A tryptophan on a strand near the C-terminus is the landmark of this site, with aliphatic side chains beside it and several arginines around them. The target is an S26 family signal peptidase from Gammaproteobacteria, possibly just one domain of it, and the binder is a 125-residue nanobody, numbered sequentially along its chain. All structures and binding effects described here come from calculation, not from experiment.

Target: MPLRLFRVTGHSMCPYLNDGDYVVTRRCTADALREGDVIAVAHQRLGPIIKRIAAIQAGHTLQLAGDNSAASTASECIGAVPGASVLGRVVWRIRR

Starting nanobody: QVQLQESGGGLVQAGGSLRLSCAASGRTSSLDVMGWFRKAPGKEREFVAAISLSDGSTYYADSVKGRFAFSRDNAKNTVYLQMNSLKPEDTAVYYCVAGRLRDGVKNIEELFDYWGQGTQVTVSS

Backbone model:
């Protein structure tokens, strides 16, 4: 299972993740994803983004949200994403 | 420009314990992470554990979680891997690794630019 590293930018996941933090993700199948997991996702428009799974719908369609409600209006343009676009689940936070 | 020297390997019986040490020298102020990989005969090299040098947080492979404990002595640029409840499948050459955090790393092995020579751990049944 490859482990990947992502740099956190922006404030949408604050206070869980702050701008400049890093996360390590583990690749996982869509079956292993749970509500509340934090994931890196390959968004078609935004590229790699980090969000929390707010809900999982049939066919592994994921509803995503940021943790920072003050920043969530920008996040609501994210839309639902397919489980296949998940790059990995966050398993380690490296705070700077 | 960073050298890593492992020590503490050896032969132990199953259920026993061993503590690996890794001393870093050279331009160590640029390092962000240190860790351990292992290579057993006939198997791919695998990640064991890592520690962040900025906040001390640790991450472990599932196969060793709960049995291995990573720690650090900042004053001596030395990290330790305490290995408890050892099993024959833990037999491997263990490599100390170090690197810098950077965006775009798609395989965490690529993060680690510096590798030690390795130290043999053998767990007899």
């Amino acid at each position: 299972m490859p482990l990947r590293l992502f740099r956190v930018t922006g404030h949408s996941m604050c206070p869980y993740l702050n701008d400049g933090d890093y996360v390590v993700t583990r690749r996982c199948t869509a079956d292993a994803l749970r509500e509340g997991d934090v994931i890196a996702v390959a968004h078609q428009r935004l590229g790699p983004i980090i969000k929390r799974i707010a809900a999982i719908q049939a066919g592994h369609t994921l509803q995503l949200a940021g943790d920072n409600s003050a920043a969530s209006t920008a996040s609501e343009c994210i839309g639902a994403v397919p489980g296949a676009s998940v790059l990995g689940r966050v398993v380690w936070r490296i705070r700077r | 420009q960073v050298q890593l020297q492992e020590s503490g390997g050896g032969l132990v019986q199953a259920g026993g314990s061993l503590r690996l040490s890794c001393a870093a020298s050279g331009r160590t102020s640029s390092l962000d992470v240190m860790g351990w990989f292992r290579k057993a005969p006939g198997k791919e090299r695998e990640f064991v554990a890592a520690i962040s040098l900025s906040d001390g947080s640790t991450y472990y492979a599932d196969s060793v979680k709960g049995r291995f404990a990573f720690s650090r002595d900042n004053a001596k640029n030395t990290v330790y891997l305490q290995m408890n409840s050892l099993k024959p499948e833990d037999t491997a050459v263990y490599y100390c690794v170090a690197g810098r955090l950077r965006d775009g790393v798609k395989n965490i092995e690529e993060l680690f630019d510096y590798w030690g020579q390795g130290t043999q751990v053998t767990v007899s049944s």

In the starting model, CDR2 covers the target's W92, with A50 and Y59 against it and S57 hydrogen-bonded to it. CDR3 makes backbone hydrogen bonds to the target's L3 and L5, while its L101 lies against L5, Y22, I94 and R96. The binder's D32 and D62 form salt bridges with R96 and R26, respectively. Each mutant is built on the best design so far, the incumbent, and compared with it.

S52E/S54T is predicted to destabilize the complex severely. In the incumbent, S52 only grazes the target's W92 and I94, and S54 hydrogen-bonds to the backbone of R95. The mutant cannot be placed reliably on the target. Threonine keeps a hydroxyl, so a charged glutamate crowded against nonpolar residues is the likelier culprit, though the swaps are not tested apart.

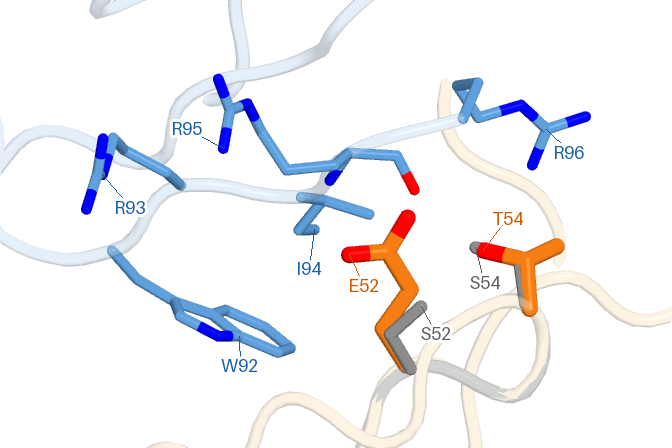
S52E/S54T laid onto the incumbent's pose near the target's W92, I94 and R95, with old side chains gray, new ones orange and target residues blue. Only one of the repeated predictions is pictured each time, with dashes for its possible hydrogen bonds; the description keeps to bonds found in a majority of the models.

With D55G/G104R, predicted affinity is essentially unchanged, and the incumbent stays. D55 rests on the target's R95 and hydrogen-bonds to its backbone, whereas glycine hardly reaches it. Neither residue at 104 makes a lasting contact. The binder's D32 and L101 also let go of R96, which suggests that this end of the site tolerates some loosening.

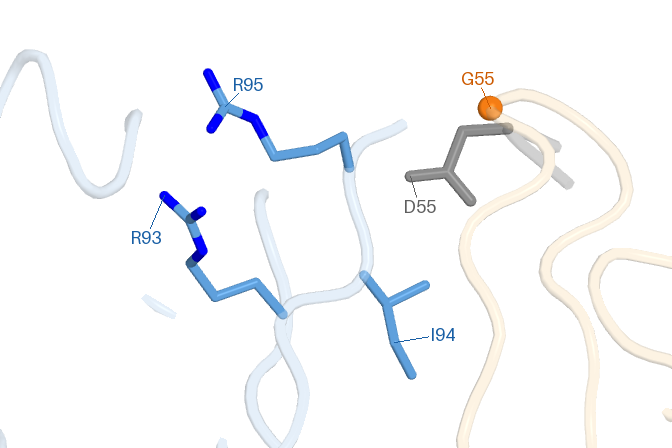
D55G beside the target's R93, I94 and R95.

The calculation strongly disfavors V105K/I108Y. The old residues both hydrogen-bond backbone to backbone with the target, V105 with L5 and I108 with L3, and the I108 side chain sits against L3 and V24. No dependable pose emerges for the mutant. Tyrosine may be too large for that spot, or lysine unwelcome near the target's arginines.

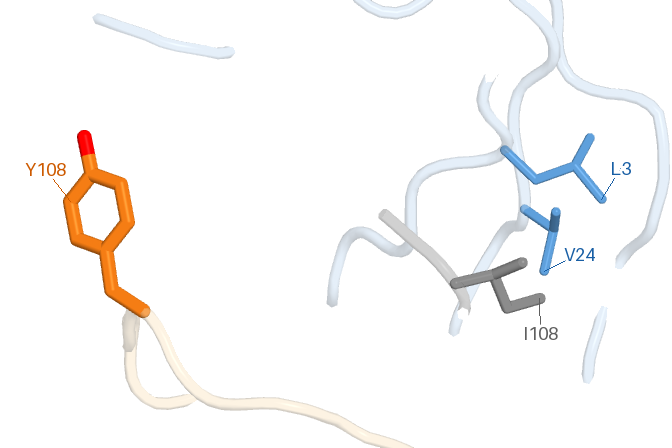
I108Y laid onto the incumbent's pose, with the target's L3 and V24.

Y59M/I108L is predicted to stabilize the complex and becomes the incumbent. Methionine gives up the tyrosine's hydrogen bond to the target's R26, but keeps L3, V91 and W92 and reaches V24. Leucine at 108 preserves the isoleucine's contacts. Elsewhere in the binder, V33 meets W92, D103 eases off R7, and the backbone bond to L5 passes from V105 to K106. A better nonpolar fit is plausible, but neither swap can claim it alone.

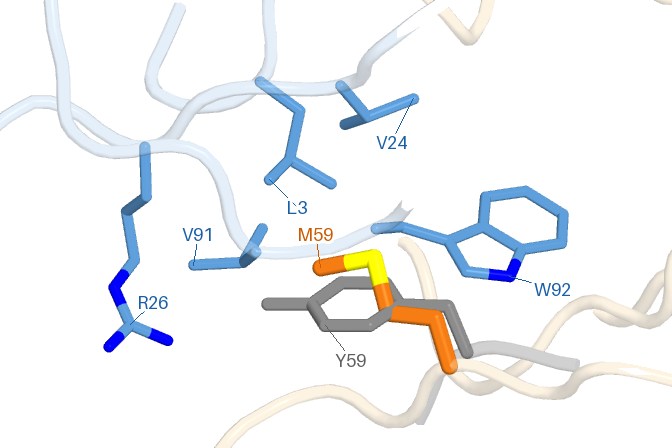
Y59M among the target's L3, V24, R26, V91 and W92.

Predicted affinity increases with A50G/S54I, and both swaps are carried forward. Glycine largely surrenders the alanine's contact with the target's W92. Isoleucine trades the serine's hydrogen bond to the R95 backbone for contact with R96, which the binder's L101 now leaves. An arginine's aliphatic stem can be a good partner for a nonpolar side chain, although these exchanges do not clearly explain the gain.

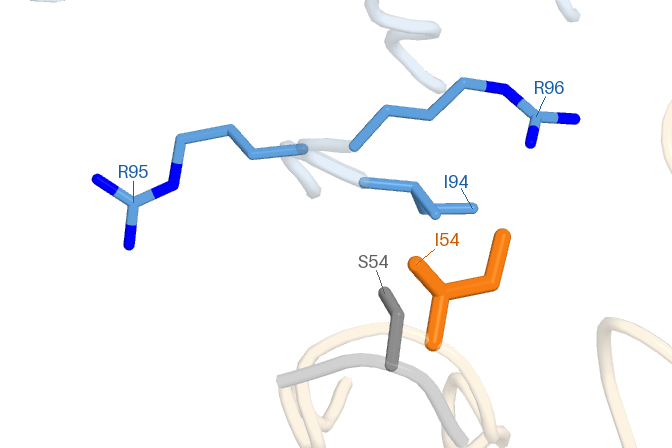
S54I next to the target's I94, R95 and R96.

D55W/L108Y is much less likely to bind, by the model. D55 had been bonded to the backbone of the target's R95, and L108 seated on L3 and V24; the mutant has no trustworthy pose. Tyrosine at 108 has now failed with different partners, which points to a poor fit there without clearing the tryptophan.

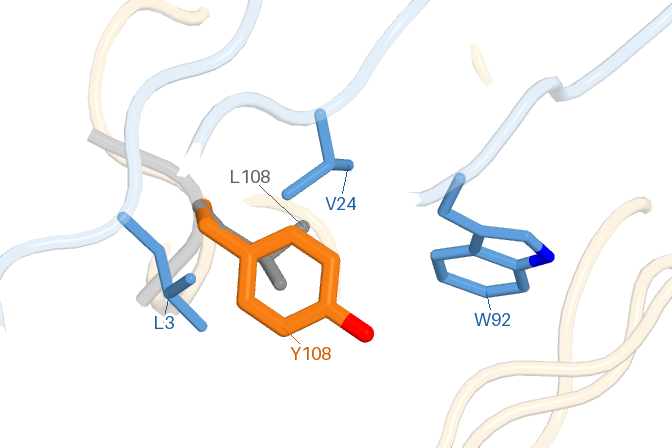
L108Y with the target's L3, V24 and W92.

For M59I/D103F, predicted affinity decreases. Isoleucine holds the target's V91 and W92 but loses the methionine's contact with L3, perhaps because it is shorter. Phenylalanine lies against R7, which the aspartate only brushed, and the binder's L108 picks up W92. These additions apparently fail to make up for the loss of L3, of the negative charge near R7, or of both.

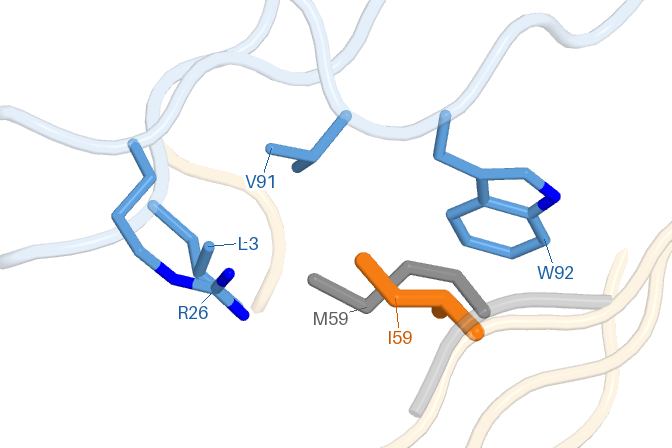
M59I with the target's L3, R26, V91 and W92.

M59Y/N107W is favored by the calculation and takes over as incumbent. The restored tyrosine touches the same target residues as the methionine: L3, V91 and W92. N107 had only skimmed L3 and R4, while tryptophan lies against P2 and R4, and an indole suits both a proline ring and an arginine. The binder's F47 also gains W92, and S52 and D55 close on I94. The tryptophan is an attractive explanation, but its effect is not isolated.

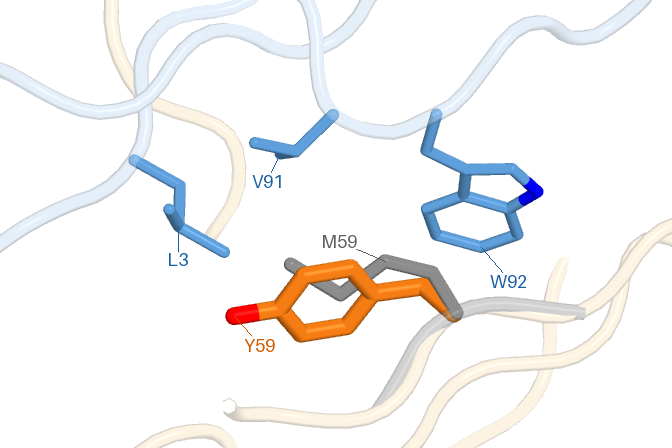
M59Y against the target's L3, V91 and W92.

Predicted affinity falls steeply with L101V/L108H. The incumbent's leucines cover separate nonpolar patches on the target, L101 on L5, Y22 and I94, and L108 on L3 and V24. The model finds no convincing arrangement for the mutant. Valine may fall short of the first patch, and histidine brings a polar ring to the second.

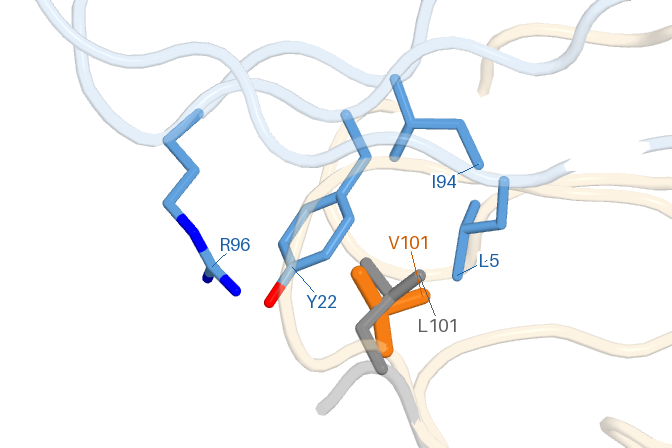
L101V laid onto the incumbent's pose, with the target's L5, Y22, I94 and R96.

S52E/K106R is heavily disfavored by the calculation. S52 now sits against the target's I94, and K106 bonds to the L5 backbone while lying along R4 despite their shared charge. The mutant's position is too uncertain to read contacts from. Arginine preserves the charge at 106, so suspicion falls again on glutamate at 52.

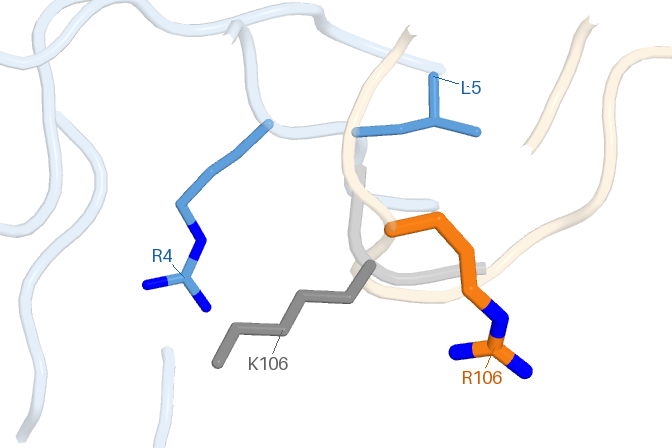
K106R laid onto the incumbent's pose, beside the target's R4 and L5.

By the model, I54R/K106Y is less likely to bind. Arginine keeps the isoleucine's contact with the target's R96 but puts positive charges side by side. Tyrosine removes a similar pairing with R4, retains the backbone bond to L5 and leans on that leucine. Meanwhile the binder's V105 moves from L5 to F6, and L111 loses L5 too. Either the new repulsion or the rearranged CDR3 could be responsible.

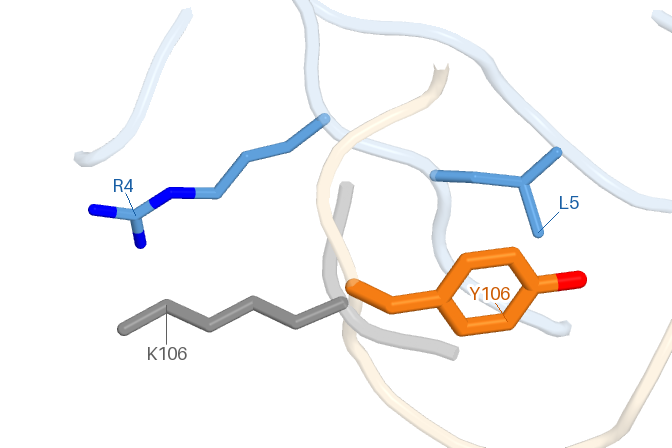
K106Y with the target's R4 and L5.

S57N/L101D is predicted to destabilize the complex greatly. S57 had hydrogen-bonded to the target's W92 and the R93 backbone, and L101 had covered L5, Y22 and I94; neither replacement holds a consistent contact. The nanobody shifts, pulling its F47 off L3, S52 off I94 and I54 off R96. A carboxylate is a poor substitute for leucine on a nonpolar patch, and the lost serine bonds may add to the cost.

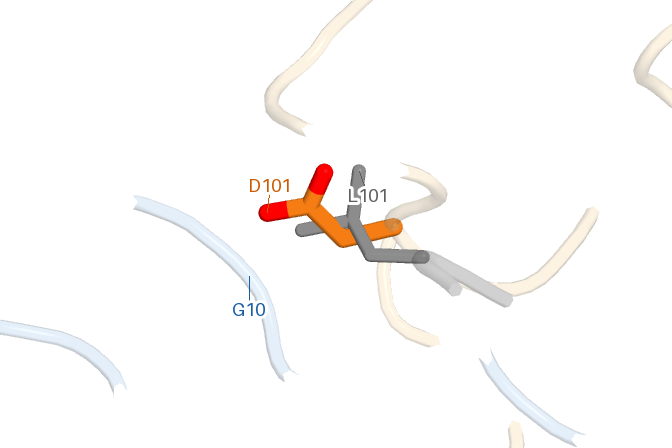
L101D with the old binder laid onto the new pose, near the target's G10.

Y59K/L108I brings a large decrease in predicted affinity. Lysine still touches the target's V91 and W92, but loses L3 and sets its charge near R26. Isoleucine keeps the leucine's contacts and adds W92. The binder's V33 and F47 come away from W92, and S52 from I94. Since isoleucine served at 108 in the starting design, the lysine looks more damaging.

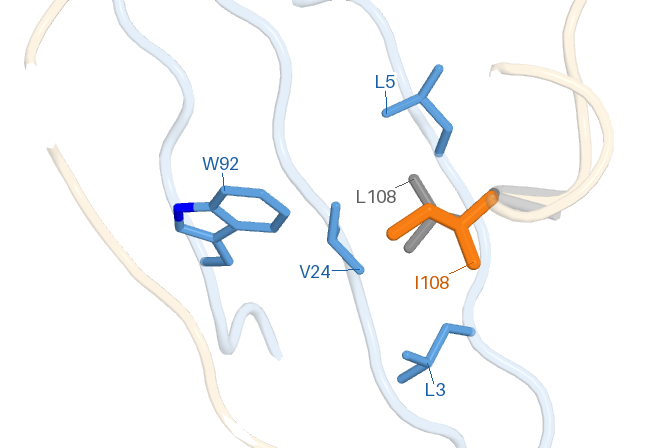
L108I among the target's L3, L5, V24 and W92.

The calculation rates I54W/D103E about level with the incumbent, which is retained. Tryptophan spreads beyond the target's R96 onto Y22, I94 and R95, while the binder's D55 loses I94. In this incumbent D103 forms a salt bridge with R7 and a hydrogen bond to Y22, and glutamate keeps the bridge but not the bond. The changes may cancel, or each may matter little.

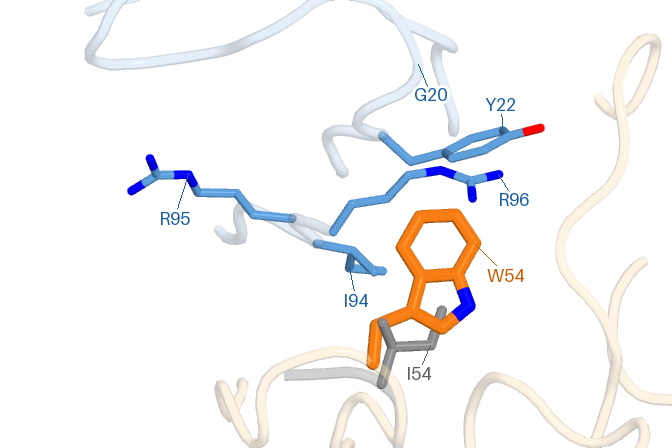
I54W with the target's Y22, I94, R95 and R96.

S57L/Y59I is far less likely to bind, by the model. Leucine hydrogen-bonds to the target's W92 through its backbone and rests on R93, but the serine's bond to the R93 backbone is gone. Isoleucine at 59 again misses L3. The binder's L108 gains W92, but F47 loses it, D55 loses I94 and L101 loses L5, suggesting that the disturbance spreads across the interface.

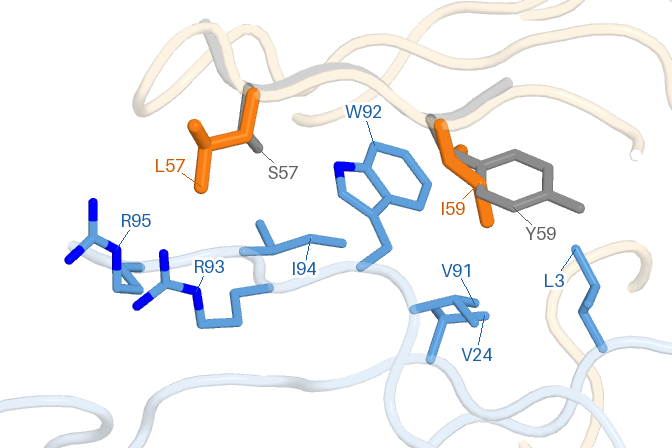
S57L/Y59I with the target's L3, V91, W92 and R93.

S52K/Y59R is predicted to destabilize the complex substantially. It replaces the serine against the target's I94 and the tyrosine over L3, V91 and W92, and no credible pose results. Both new side chains are long and cationic, probably a poor match for nonpolar surfaces bordered by arginines.

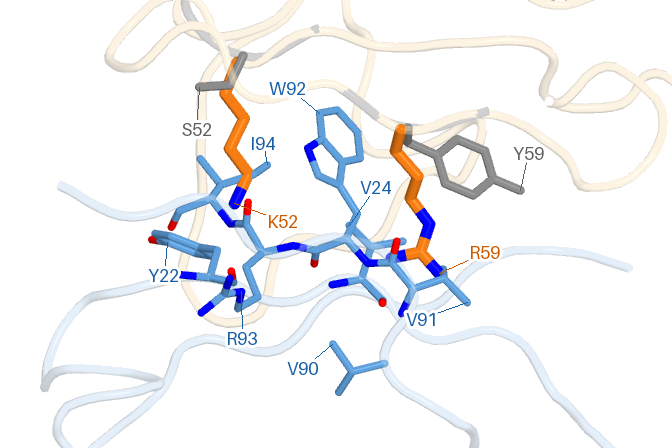
S52K/Y59R laid onto the incumbent's pose, near the target's V24, V91, W92 and I94.

The best design overall is therefore the incumbent established by M59Y/N107W. It differs from the start by A50G/S54I/N107W/I108L, position 59 having returned to tyrosine. Its predicted affinity is much higher than the starting design's, and its interface is modelled with confidence.

Final nanobody: QVQLQESGGGLVQAGGSLRLSCAASGRTSSLDVMGWFRKAPGKEREFVAGISLIDGSTYYADSVKGRFAFSRDNAKNTVYLQMNSLKPEDTAVYYCVAGRLRDGVKWLEELFDYWGQGTQVTVSS

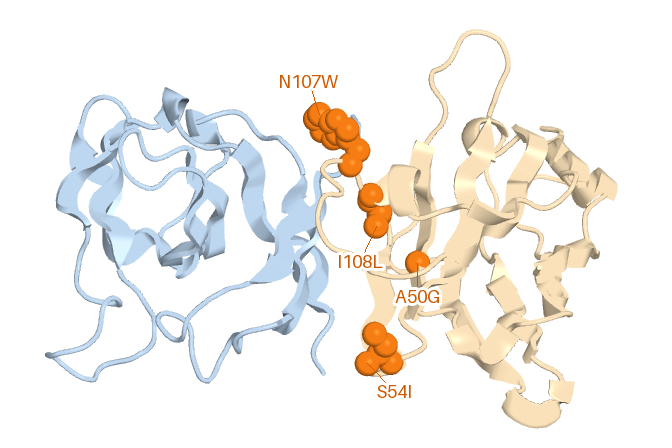
The whole final complex, with the target pale blue, the binder pale orange and side chains that differ from the start as orange spheres.

The predictions favor a binder that covers the target's nonpolar residues with closely fitted side chains, though paired swaps make each preference an inference. Position 59 wants tyrosine or methionine, reaching L3 as well as V91 and W92. Leucine suits 108, on L3 and V24, and 101, on L5, Y22 and I94. Serine is favored at 52, against I94, and at 57, where it hydrogen-bonds to W92 and the R93 backbone. CDR3 should keep its backbone bonds to L3 and L5.

At the rim, the calculation accommodates larger nonpolar groups, with tryptophan at 107 on P2 and R4, and isoleucine or tryptophan at 54 on R96. Glycine is accepted at 50, and acidic residues at 62 and 103 complement the target's R26 and R7. The swaps to avoid, by the model, are tyrosine or histidine at 108, valine or aspartate at 101, long charged residues at 52, asparagine or leucine at 57, isoleucine at 59, and positive charge at 54 or 59, close to the target's own arginines.